Researcher: What is the target?

Modeller: An acyl-CoA thioesterase from an Ignavibacteriota bacterium, possibly just one domain of it. The binder is a nanobody.

Researcher: These are the sequences, each numbered sequentially rather than by an antibody scheme.

Target: MYSVEYKVMFSDTDPGGIMFFANYFKIAHFAYEQFFASFNLKKNYFQNDEFVIPIINSNGDFKAPVKFGDTIICGVFVEKIGTTSFTLNYELLVNDRIAAEIKTTHVFVKKSDFKKAELPEDLKECLKQHSI

Starting nanobody: QVQLVESGGGLVQAGGSLRLSCAASGATFSELTMTWFRQAPGKEREFVAAVSSSGRMATYLPSVKGRFTISRDNAKNTVYLQMSSLKPEDTAVYYCGGGRYGDARDPSGIDYWGQGTQVTVSS

The predicted pose of the binder on its target:
Amino acid sequence: MYSVEYKVMFSDTDPGGIMFFANYFKIAHFAYEQFFASFNLKKNYFQNDEFVIPIINSNGDFKAPVKFGDTIICGVFVEKIGTTSFTLNYELLVNDRIAAEIKTTHVFVKKSDFKKAELPEDLKECLKQHSI
Amino acid sequence: QVQLVESGGGLVQAGGSLRLSCAASGATFSELTMTWFRQAPGKEREFVAAVSSSGRMATYLPSVKGRFTISRDNAKNTVYLQMSSLKPEDTAVYYCGGGRYGDARDPSGIDYWGQGTQVTVSS
């Protein structure tokens, strides 16, 4: 399992000082980017001429308020690996409590025609190492 | 600072079971991902299992999946490794580790280490 630390910024909160719900997804995506970077793969799957990895579905469950100055620990977990897709779960913790649970489903797609493509073996192998 | 102390190691026959415990002292245990590693003589430390800070998510080395169970009790600041169907190749020093963030399977992602407990599986 992989995790990142994120310190909640003033700009992440609403006027009452509570995390605006959409920023949970932005923080989860930040963790996803760091997670992929940790694979040390030569190919940058976020920026290349051949493929894109769009998110086709996302879910959020918001369990506790998060405030300016809080430190989030966001854990990233691989729930499912399909032929052309994978599903990530995120557990966002503040002070040993789950503040939010996020899920995203990602599809591997060719840029040339926007059709689904099989996950590359190097990427699939890294994802398998983090499967729950 | 967090201090980690492993216990429960020993000699066991192949096919037997052991339960390892790792007691933590310090205020931040509930924020850590807790991990078990093992090291056989002449080998590098090997990831065995990790459990998320909430205790809800666990991952395992493929060769131990289904035989080993990692769990934690945040009220007792303790992480456990229940080992069953033990094999001679499971013989190693088992280390408890805790990390705030990063890759829990990589030793570089571990901020705190225990001193280890010996597990010996005889054939």
């Amino acid at each position: 399992m992989y995790s990142v630390e994120y310190k909640v910024m003033f700009s992440d909160t609403d006027p009452g000082g509570i995390m605006f719900f959409a920023n949970y997804f932005k923080i989860a995506h930040f963790a996803y980017e760091q997670f992929f970077a940790s694979f040390n793969l030569k190919k940058n799957y976020f920026q290349n001429d051949e493929f894109v990895i769009p998110i086709i579905n996302s879910n959020g469950d918001f369990k506790a308020p998060v405030k300016f100055g809080d430190t989030i620990i966001c854990g990233v977990f691989v729930e499912k690996i399909g032929t052309t897709s994978f599903t990530l779960n995120y557990e966002l913790l503040v002070n040993d409590r789950i503040a939010a649970e996020i899920k995203t489903t990602h599809v591997f797609v060719k840029k040339s025609d926007f059709k689904k493509a099989e996950l590359p073996e190097d990427l699939k192998e890294c994802l398998k190492q983090h499967s729950i | 600072q967090v201090q980690l102390v492993e216990s429960g190691g020993g000699l066991v026959q192949a096919g037997g079971s052991l339960r390892l415990s790792c007691a933590a002292s310090g205020a931040t245990f509930s924020e850590l991902t807790m991990t078990w590693f093992r090291q056989a003589p002449g080998k590098e430390r090997e990831f065995v299992a990790a459990v998320s800070s909430s205790g809800r998510m666990a991952t395992y080395l493929p060769s131990v999946k289904g035989r080993f169970t990692i769990s934690r009790d945040n009220a007792k600041n303790t992480v456990y490794l229940q080992m069953s169907s033990l094999k001679p190749e499971d013989t190693a020093v088992y280390y408890c580790g805790g990390g705030r963030y990063g890759d829990a399977r990589d030793p570089s992602g571990i901020d705190y280490w225990g001193q280890g407990t010996q597990v010996t599986v005889s054939s």

Where is the site?

Modeller: It spans both ends of the target chain and nearby strands. The nanobody's CDR3 loop runs along target Met1 to Glu5 and reaches the helical Gln129 and His130. CDR2 covers target Phe77, Glu91, Ile98, Glu101 and Ile132, while CDR1 touches Met1 and Asp96. Every structure and outcome here comes from prediction, with nothing measured in a lab.

Researcher: What happens with Ser54 to Ala, in the binder's CDR2?

Modeller: That edit is computed to be unfavorable. Ser54 hydrogen-bonds to target Glu91 and rests against Ile98. Alanine lacks the hydroxyl, which may be the cost, but the mutant has no reliable pose to inspect. The start remains the running best.

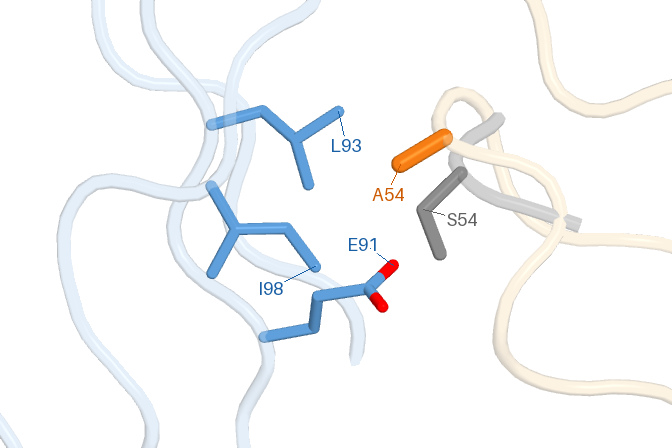
Ser54 to Ala near target Glu91, Leu93 and Ile98, with the old side chain gray, the new one orange and target residues blue. In every panel, a dashed line is a polar contact in that particular model; only those that persist from model to model count as bonds in the text.

Researcher: And Met57 to Leu, also in CDR2?

Modeller: It is computed to be unfavorable and is dropped. Met57 lies against target Phe77 and Ile132. Leucine is also hydrophobic, but its branched shape may fit less well; the docking is too uncertain to tell.

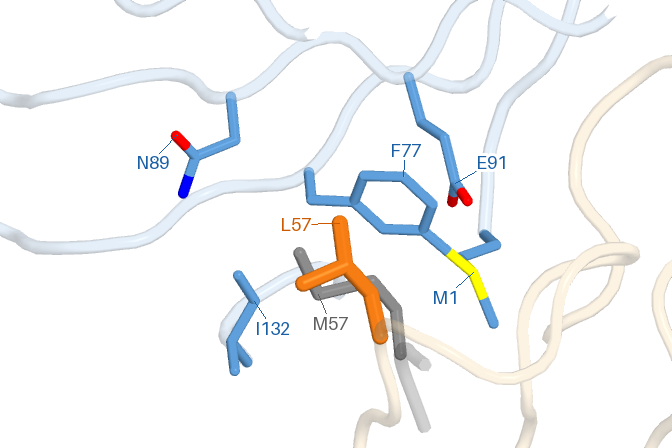
Met57 to Leu beside target Phe77, Asn89, Glu91 and Ile132.

Researcher: What about Tyr101 to Ile, in CDR3?

Modeller: This is computed to be strongly favorable and becomes the running best. Isoleucine touches the same target residues as tyrosine, Ser3, Val4 and Glu5, and binder Arg100 now reaches target Ile73. A compact, beta-branched side chain may sit better along that strand, though the contacts hardly explain so large a gain.

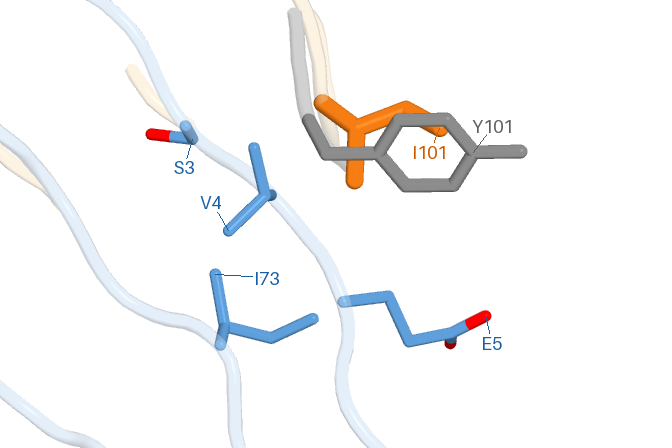
Tyr101 to Ile with target Ser3, Val4, Glu5 and Ile73.

Researcher: On that design, Ser52 to Lys, Thr59 to Asn and Arg100 to Pro?

Modeller: Together they are computed to be very unfavorable, so none is kept. Ser52 sat against target Met1 and Phe77, Thr59 against Ile132, and Arg100 touched Ile73 and formed a salt bridge with Glu5. Proline cannot make that bridge and lysine may crowd the hydrophobic patch, but no dependable pose emerges.

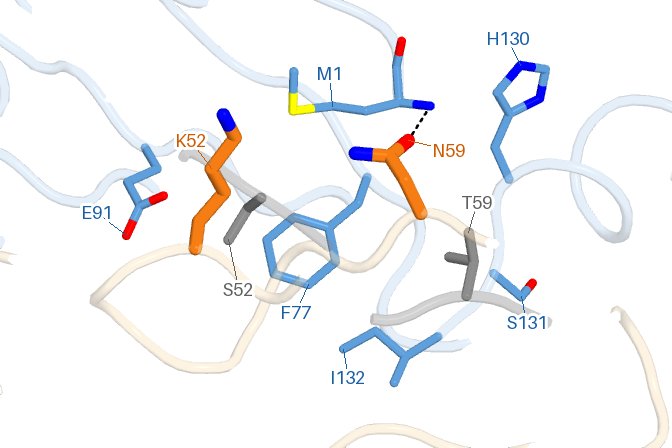
Ser52 to Lys and Thr59 to Asn near target Met1, Phe77, Ser131 and Ile132.

Researcher: How do Met57 to Phe, Ile101 to Phe and Asp106 to Lys fare?

Modeller: The mutant is computed to be unfavorable and is set aside. Phe57 adds target Asn89 and Glu91 to methionine's contacts, though it offers them no hydrogen bond. Phe101 trades target Ser3 for Ile73, which binder Arg100 loses. Binder Thr59 gains target Met1, and position 106 has no lasting contact either way. The cause is unresolved.

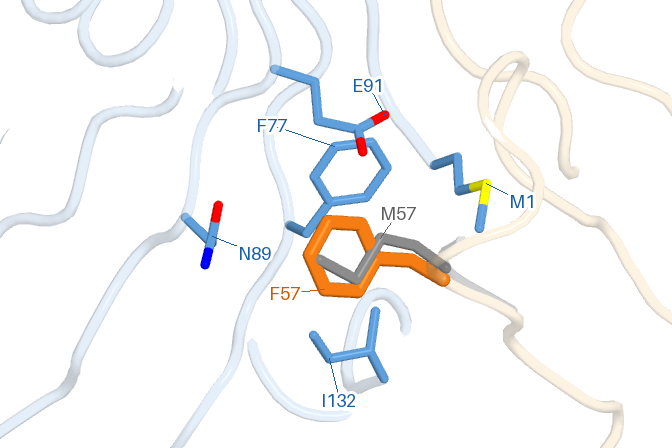
Met57 to Phe with target Phe77, Asn89, Glu91 and Ile132.

Researcher: Suppose we combine Met57 to Leu, Arg100 to Pro and Asp103 to Thr.

Modeller: That is computed to be heavily unfavorable, and the running best stands. The mutant cannot be placed with confidence. Besides disturbing the contacts of binder positions 57 and 100, it replaces Asp103, which touched target Tyr2 and hydrogen-bonded to His130.

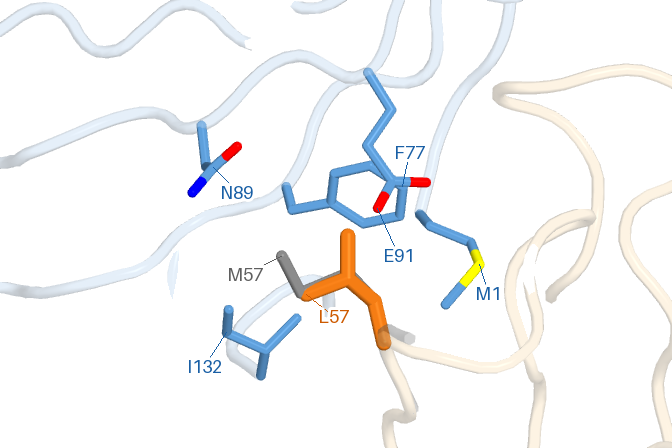
Met57 to Leu, laid onto the earlier design's pose, near target Phe77 and Ile132.

Researcher: What comes of Ser53 to Asn with Met57 to Tyr?

Modeller: The pair is computed to be favorable, and both carry forward. Asn53 settles against target Leu93, which serine only grazed. Tyr57 keeps target Phe77 and Ile132, adds Glu91 and hydrogen-bonds to Asn89. A ring with a polar tip plausibly suits this hydrophobic patch and its polar rim, though neither edit is isolated.

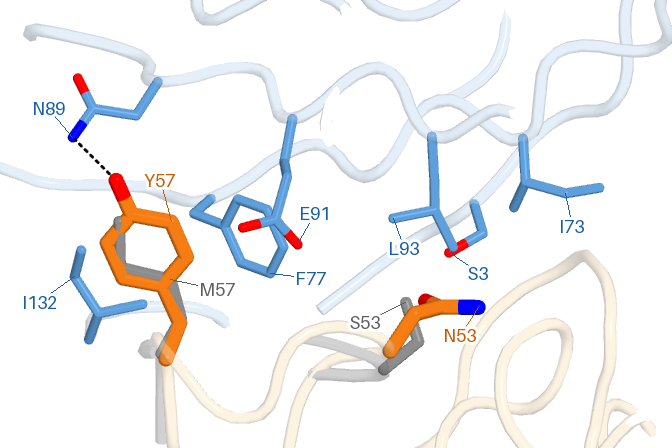
Met57 to Tyr and Ser53 to Asn with target Phe77, Asn89, Glu91, Leu93 and Ile132.

Researcher: Next, Arg56 to Gln, Thr59 to Ser and Asp103 to Glu?

Modeller: These are computed to be markedly unfavorable and are discarded. The binder adopts a different pose, where all three new residues merely brush the target. Arg56 had a salt bridge to target Glu101, despite the like charge of Lys63 nearby, and Asp103 lay against Tyr2. Losing the bridge may contribute to the move.

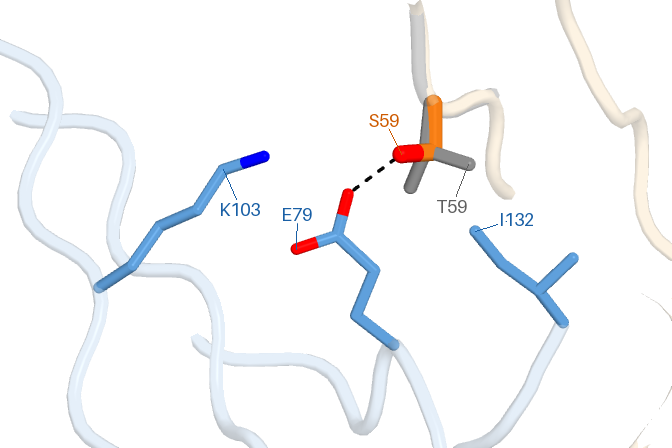
Thr59 to Ser, with the old binder laid onto the new pose, near target Glu79, Lys103 and Ile132.

Researcher: And Ser54 to Trp, Arg56 to Lys and Asp103 to His?

Modeller: The combination is computed to be roughly neutral, so the running best is unchanged. Trp54 gives up the bond to target Glu91 but contacts Asp96, which binder Ser30 loses, as well as Ile98. Lys56 preserves the Glu101 bridge. His103 keeps target Tyr2, reaches Phe35 and hydrogen-bonds to Ser38 and His130. Gains and losses may cancel.

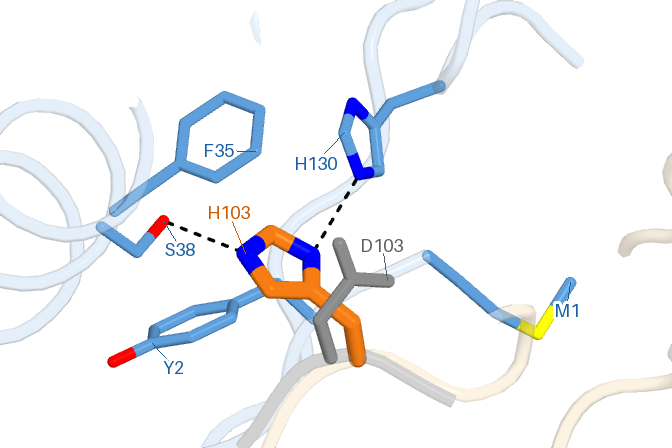
Asp103 to His with target Tyr2, Phe35, Ser38 and His130.

Researcher: What about Ser52 to Pro with Tyr57 to Arg?

Modeller: They are computed to be sharply unfavorable and are left behind. The contacts don't explain it: Pro52 adds target Met1 to Phe77, and Arg57 retains tyrosine's partners while forming salt bridges to Glu91 and Glu101. Binder Ser30 and Asn53 lose contacts, but Ser54 and Lys65 gain some. Proline strain or the cost of burying a charge might be involved.

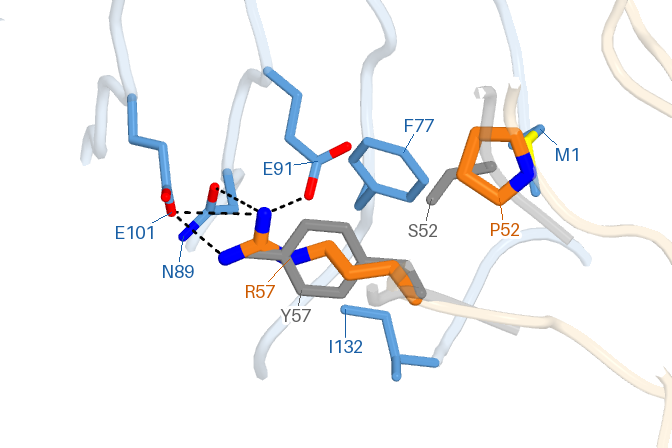
Tyr57 to Arg and Ser52 to Pro with target Met1, Phe77, Asn89, Glu91 and Glu101.

Researcher: Ser54 to Pro with Asp103 to Tyr?

Modeller: Computed to be very unfavorable, this mutant is dropped and has no trustworthy pose. Proline removes the hydroxyl that bonded target Glu91 and restricts CDR2, while tyrosine adds bulk beside target Tyr2. Either could matter.

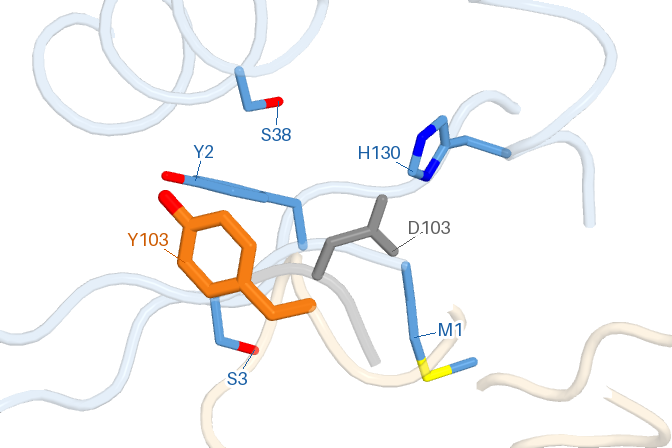
Asp103 to Tyr, laid onto the earlier design's pose, near target Tyr2, Ser38 and His130.

Researcher: How about Ser52 to Glu, Ile101 to Val and Asp103 to Asn?

Modeller: The set is computed to be strongly unfavorable, and none stays. Val101 still lies along the target's first strand and Asn103 still touches Tyr2. Glu52, however, brings a negative charge close to target Glu91, and binder Ser54 loses both Glu91 and Ile98. Repulsion is a plausible cause, though not an isolated one.

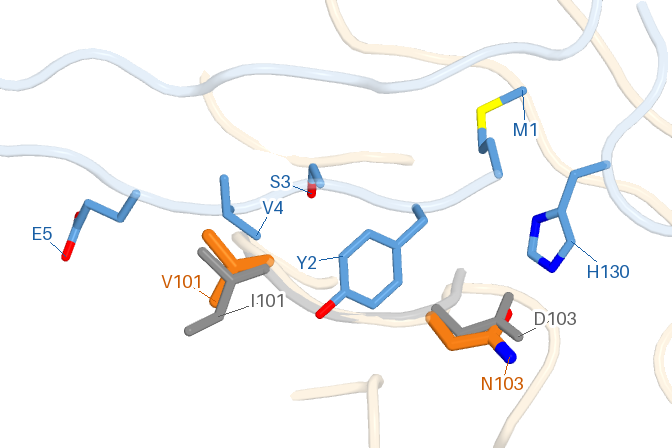
Ile101 to Val and Asp103 to Asn along target Tyr2, Ser3, Val4 and Glu5.

Researcher: What do Tyr57 to Met, Arg100 to Ala and Ile101 to Gly do?

Modeller: They are computed to be unfavorable by a wide margin and are not kept. Met57 holds only target Phe77, without the Asn89 bond. Ala100 loses the Glu5 bridge and Ile73, and Gly101 scarcely meets Ser3, where isoleucine covered Ser3 and Val4. Both loops are thinned at once, which probably explains the drop.

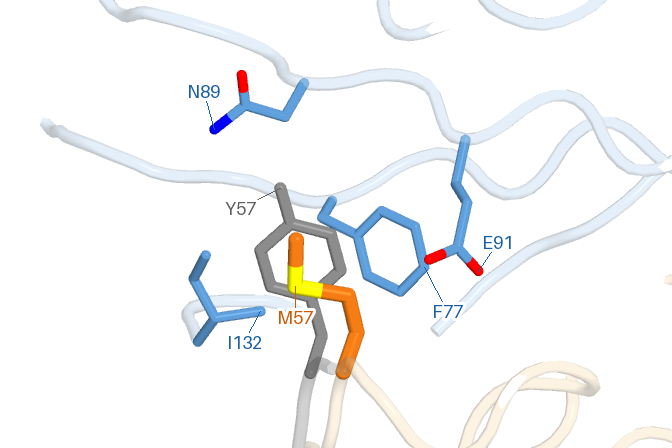
Tyr57 to Met with target Phe77, Asn89, Glu91 and Ile132.

Researcher: And Glu31 to Ser in CDR1, Asn53 back to Ser, and Arg105 to Leu in CDR3?

Modeller: This mutant is computed to be favorable and takes over as the running best. Arg105 lay against target Gln129 and His130, bonding to the Gln129 backbone. Leucine instead nestles against Met1 and His130, and binder Thr59 gains His130. Ser31 and Ser53 only skim target Asp96 and Leu93. Hydrophobic cover for Met1 is an attractive explanation, but the edits share the credit.

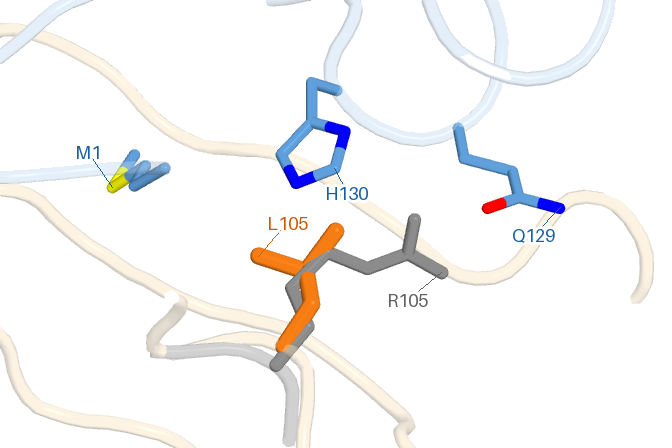
Arg105 to Leu with target Met1, Gln129 and His130.

Researcher: From there, Gly102 to Ala with Leu105 to Trp?

Modeller: The result is computed to be severely unfavorable, so both are dropped. Gly102 makes a backbone-to-backbone hydrogen bond with target Ser3, where even a methyl group might intrude. Tryptophan may also overfill the space by target Met1 and His130. No credible pose is available to check.

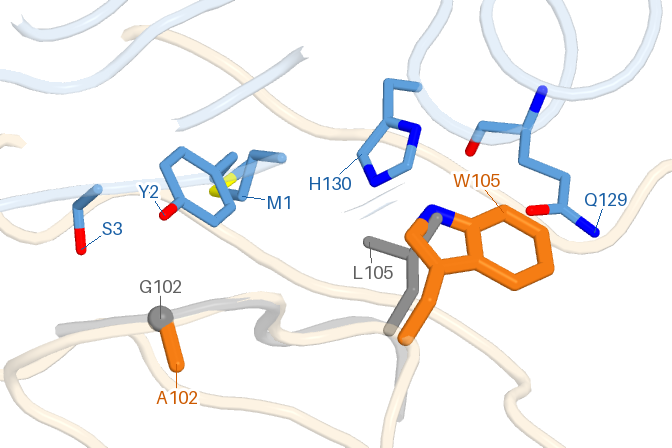
Leu105 to Trp and Gly102 to Ala near target Met1, Ser3, Gln129 and His130.

Researcher: What does Ser52 to Pro do alone?

Modeller: It is computed to be unfavorable, and serine stays. Proline touches target Met1 and Phe77 just as serine does, but binder Tyr57 loses some contact with Asn89. The rigid ring may subtly reshape CDR2.

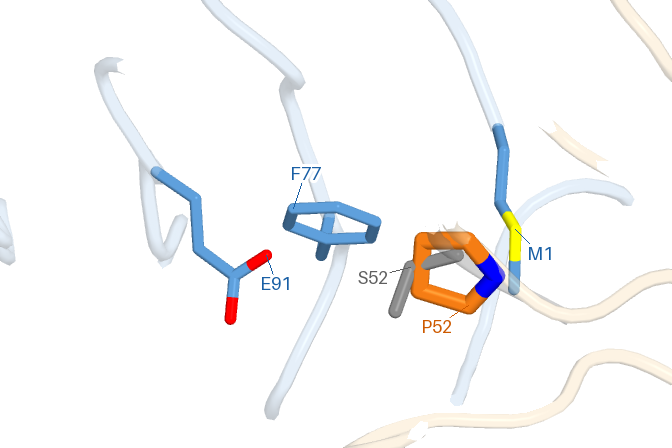
Ser52 to Pro beside target Met1, Phe77 and Glu91.

Researcher: And Asp103 to Thr alone?

Modeller: That edit is computed to be unfavorable, so aspartate is retained. Asp103 rests on target Tyr2 and hydrogen-bonds to His130, whereas threonine only grazes them. Binder Leu105 shifts from target Met1 toward Gln129, and Tyr57 loses packing against Asn89. Threonine seems a poorer fit for reaching His130.

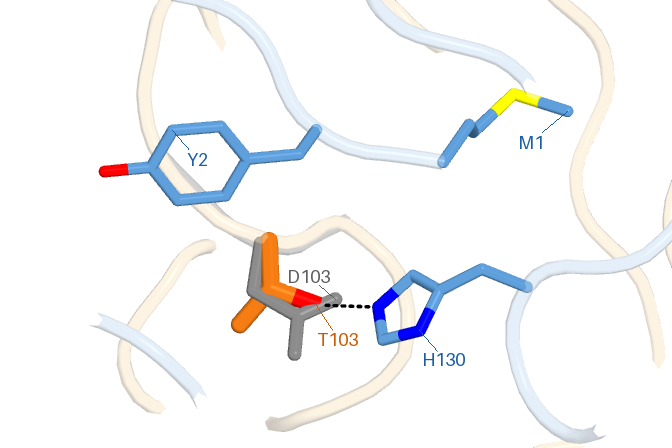
Asp103 to Thr near target Met1, Tyr2 and His130.

Researcher: What about Ser54 to Asn, Tyr57 to Arg and Gly102 to Leu?

Modeller: All told, they are computed to be highly unfavorable, and the pose is uncertain. The replaced residues hydrogen-bonded to target Glu91, Asn89 and Ser3 respectively, so three anchors are disturbed together and none can be singled out.

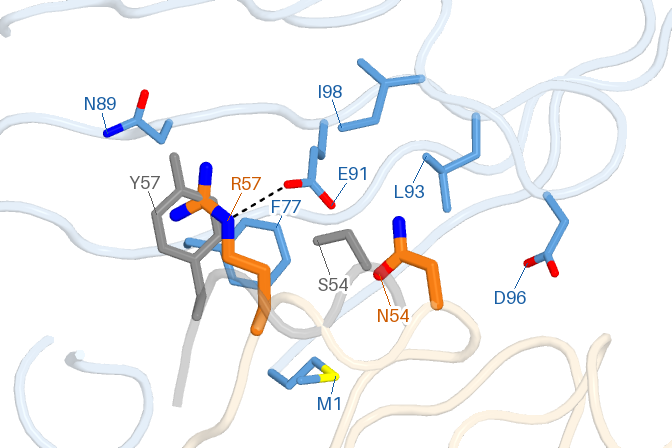
Tyr57 to Arg and Ser54 to Asn near target Phe77, Asn89, Glu91 and Ile98.

Researcher: Which design is best overall?

Modeller: The one carrying Glu31 to Ser, Met57 to Tyr, Tyr101 to Ile and Arg105 to Leu. It is computed to be far more favorable than the start, with a confidently predicted interface.

Final nanobody: QVQLVESGGGLVQAGGSLRLSCAASGATFSSLTMTWFRQAPGKEREFVAAVSSSGRYATYLPSVKGRFTISRDNAKNTVYLQMSSLKPEDTAVYYCGGGRIGDALDPSGIDYWGQGTQVTVSS

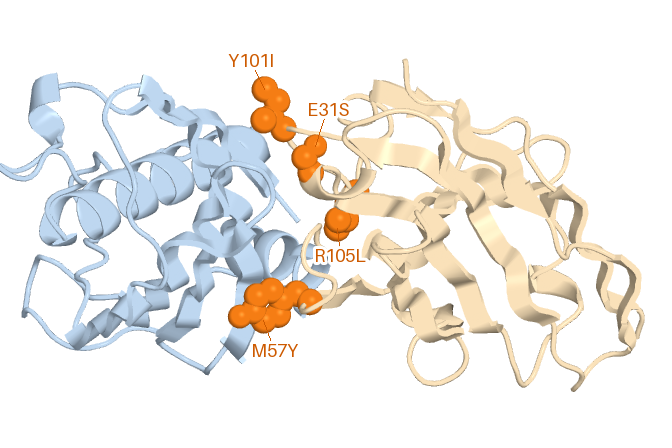
The final complex, with the target pale blue, the binder pale orange and side chains that differ from the start as orange spheres.

Researcher: So what does this target want from a binder?

Modeller: The predictions favor a CDR3 that follows the target's N-terminus, with binder Gly102 and Ala104 making backbone bonds to target Ser3 and Met1. Compact, hydrophobic Ile101 over target Ser3 and Val4 is the best-supported gain. Around it, they favor Arg100 for target Glu5, Asp103 for Tyr2 and His130, and Leu105 against Met1 and His130.

In CDR2, they favor a small Ser52, a Ser54 hydroxyl for target Glu91, a positive charge at 56 for Glu101, and Tyr57 covering Phe77 and Ile132 while bonding to Asn89. The Glu91 bond and Asp103 may be replaceable, since one neutral mutant lacks both.

On their own, Ser52 to Pro, Ser54 to Ala, Met57 to Leu and Asp103 to Thr are each computed to be unfavorable. The predictions also caution against charge at binder 52 or 57, removing Arg100 and enlarging Gly102, though those edits appear only in combinations.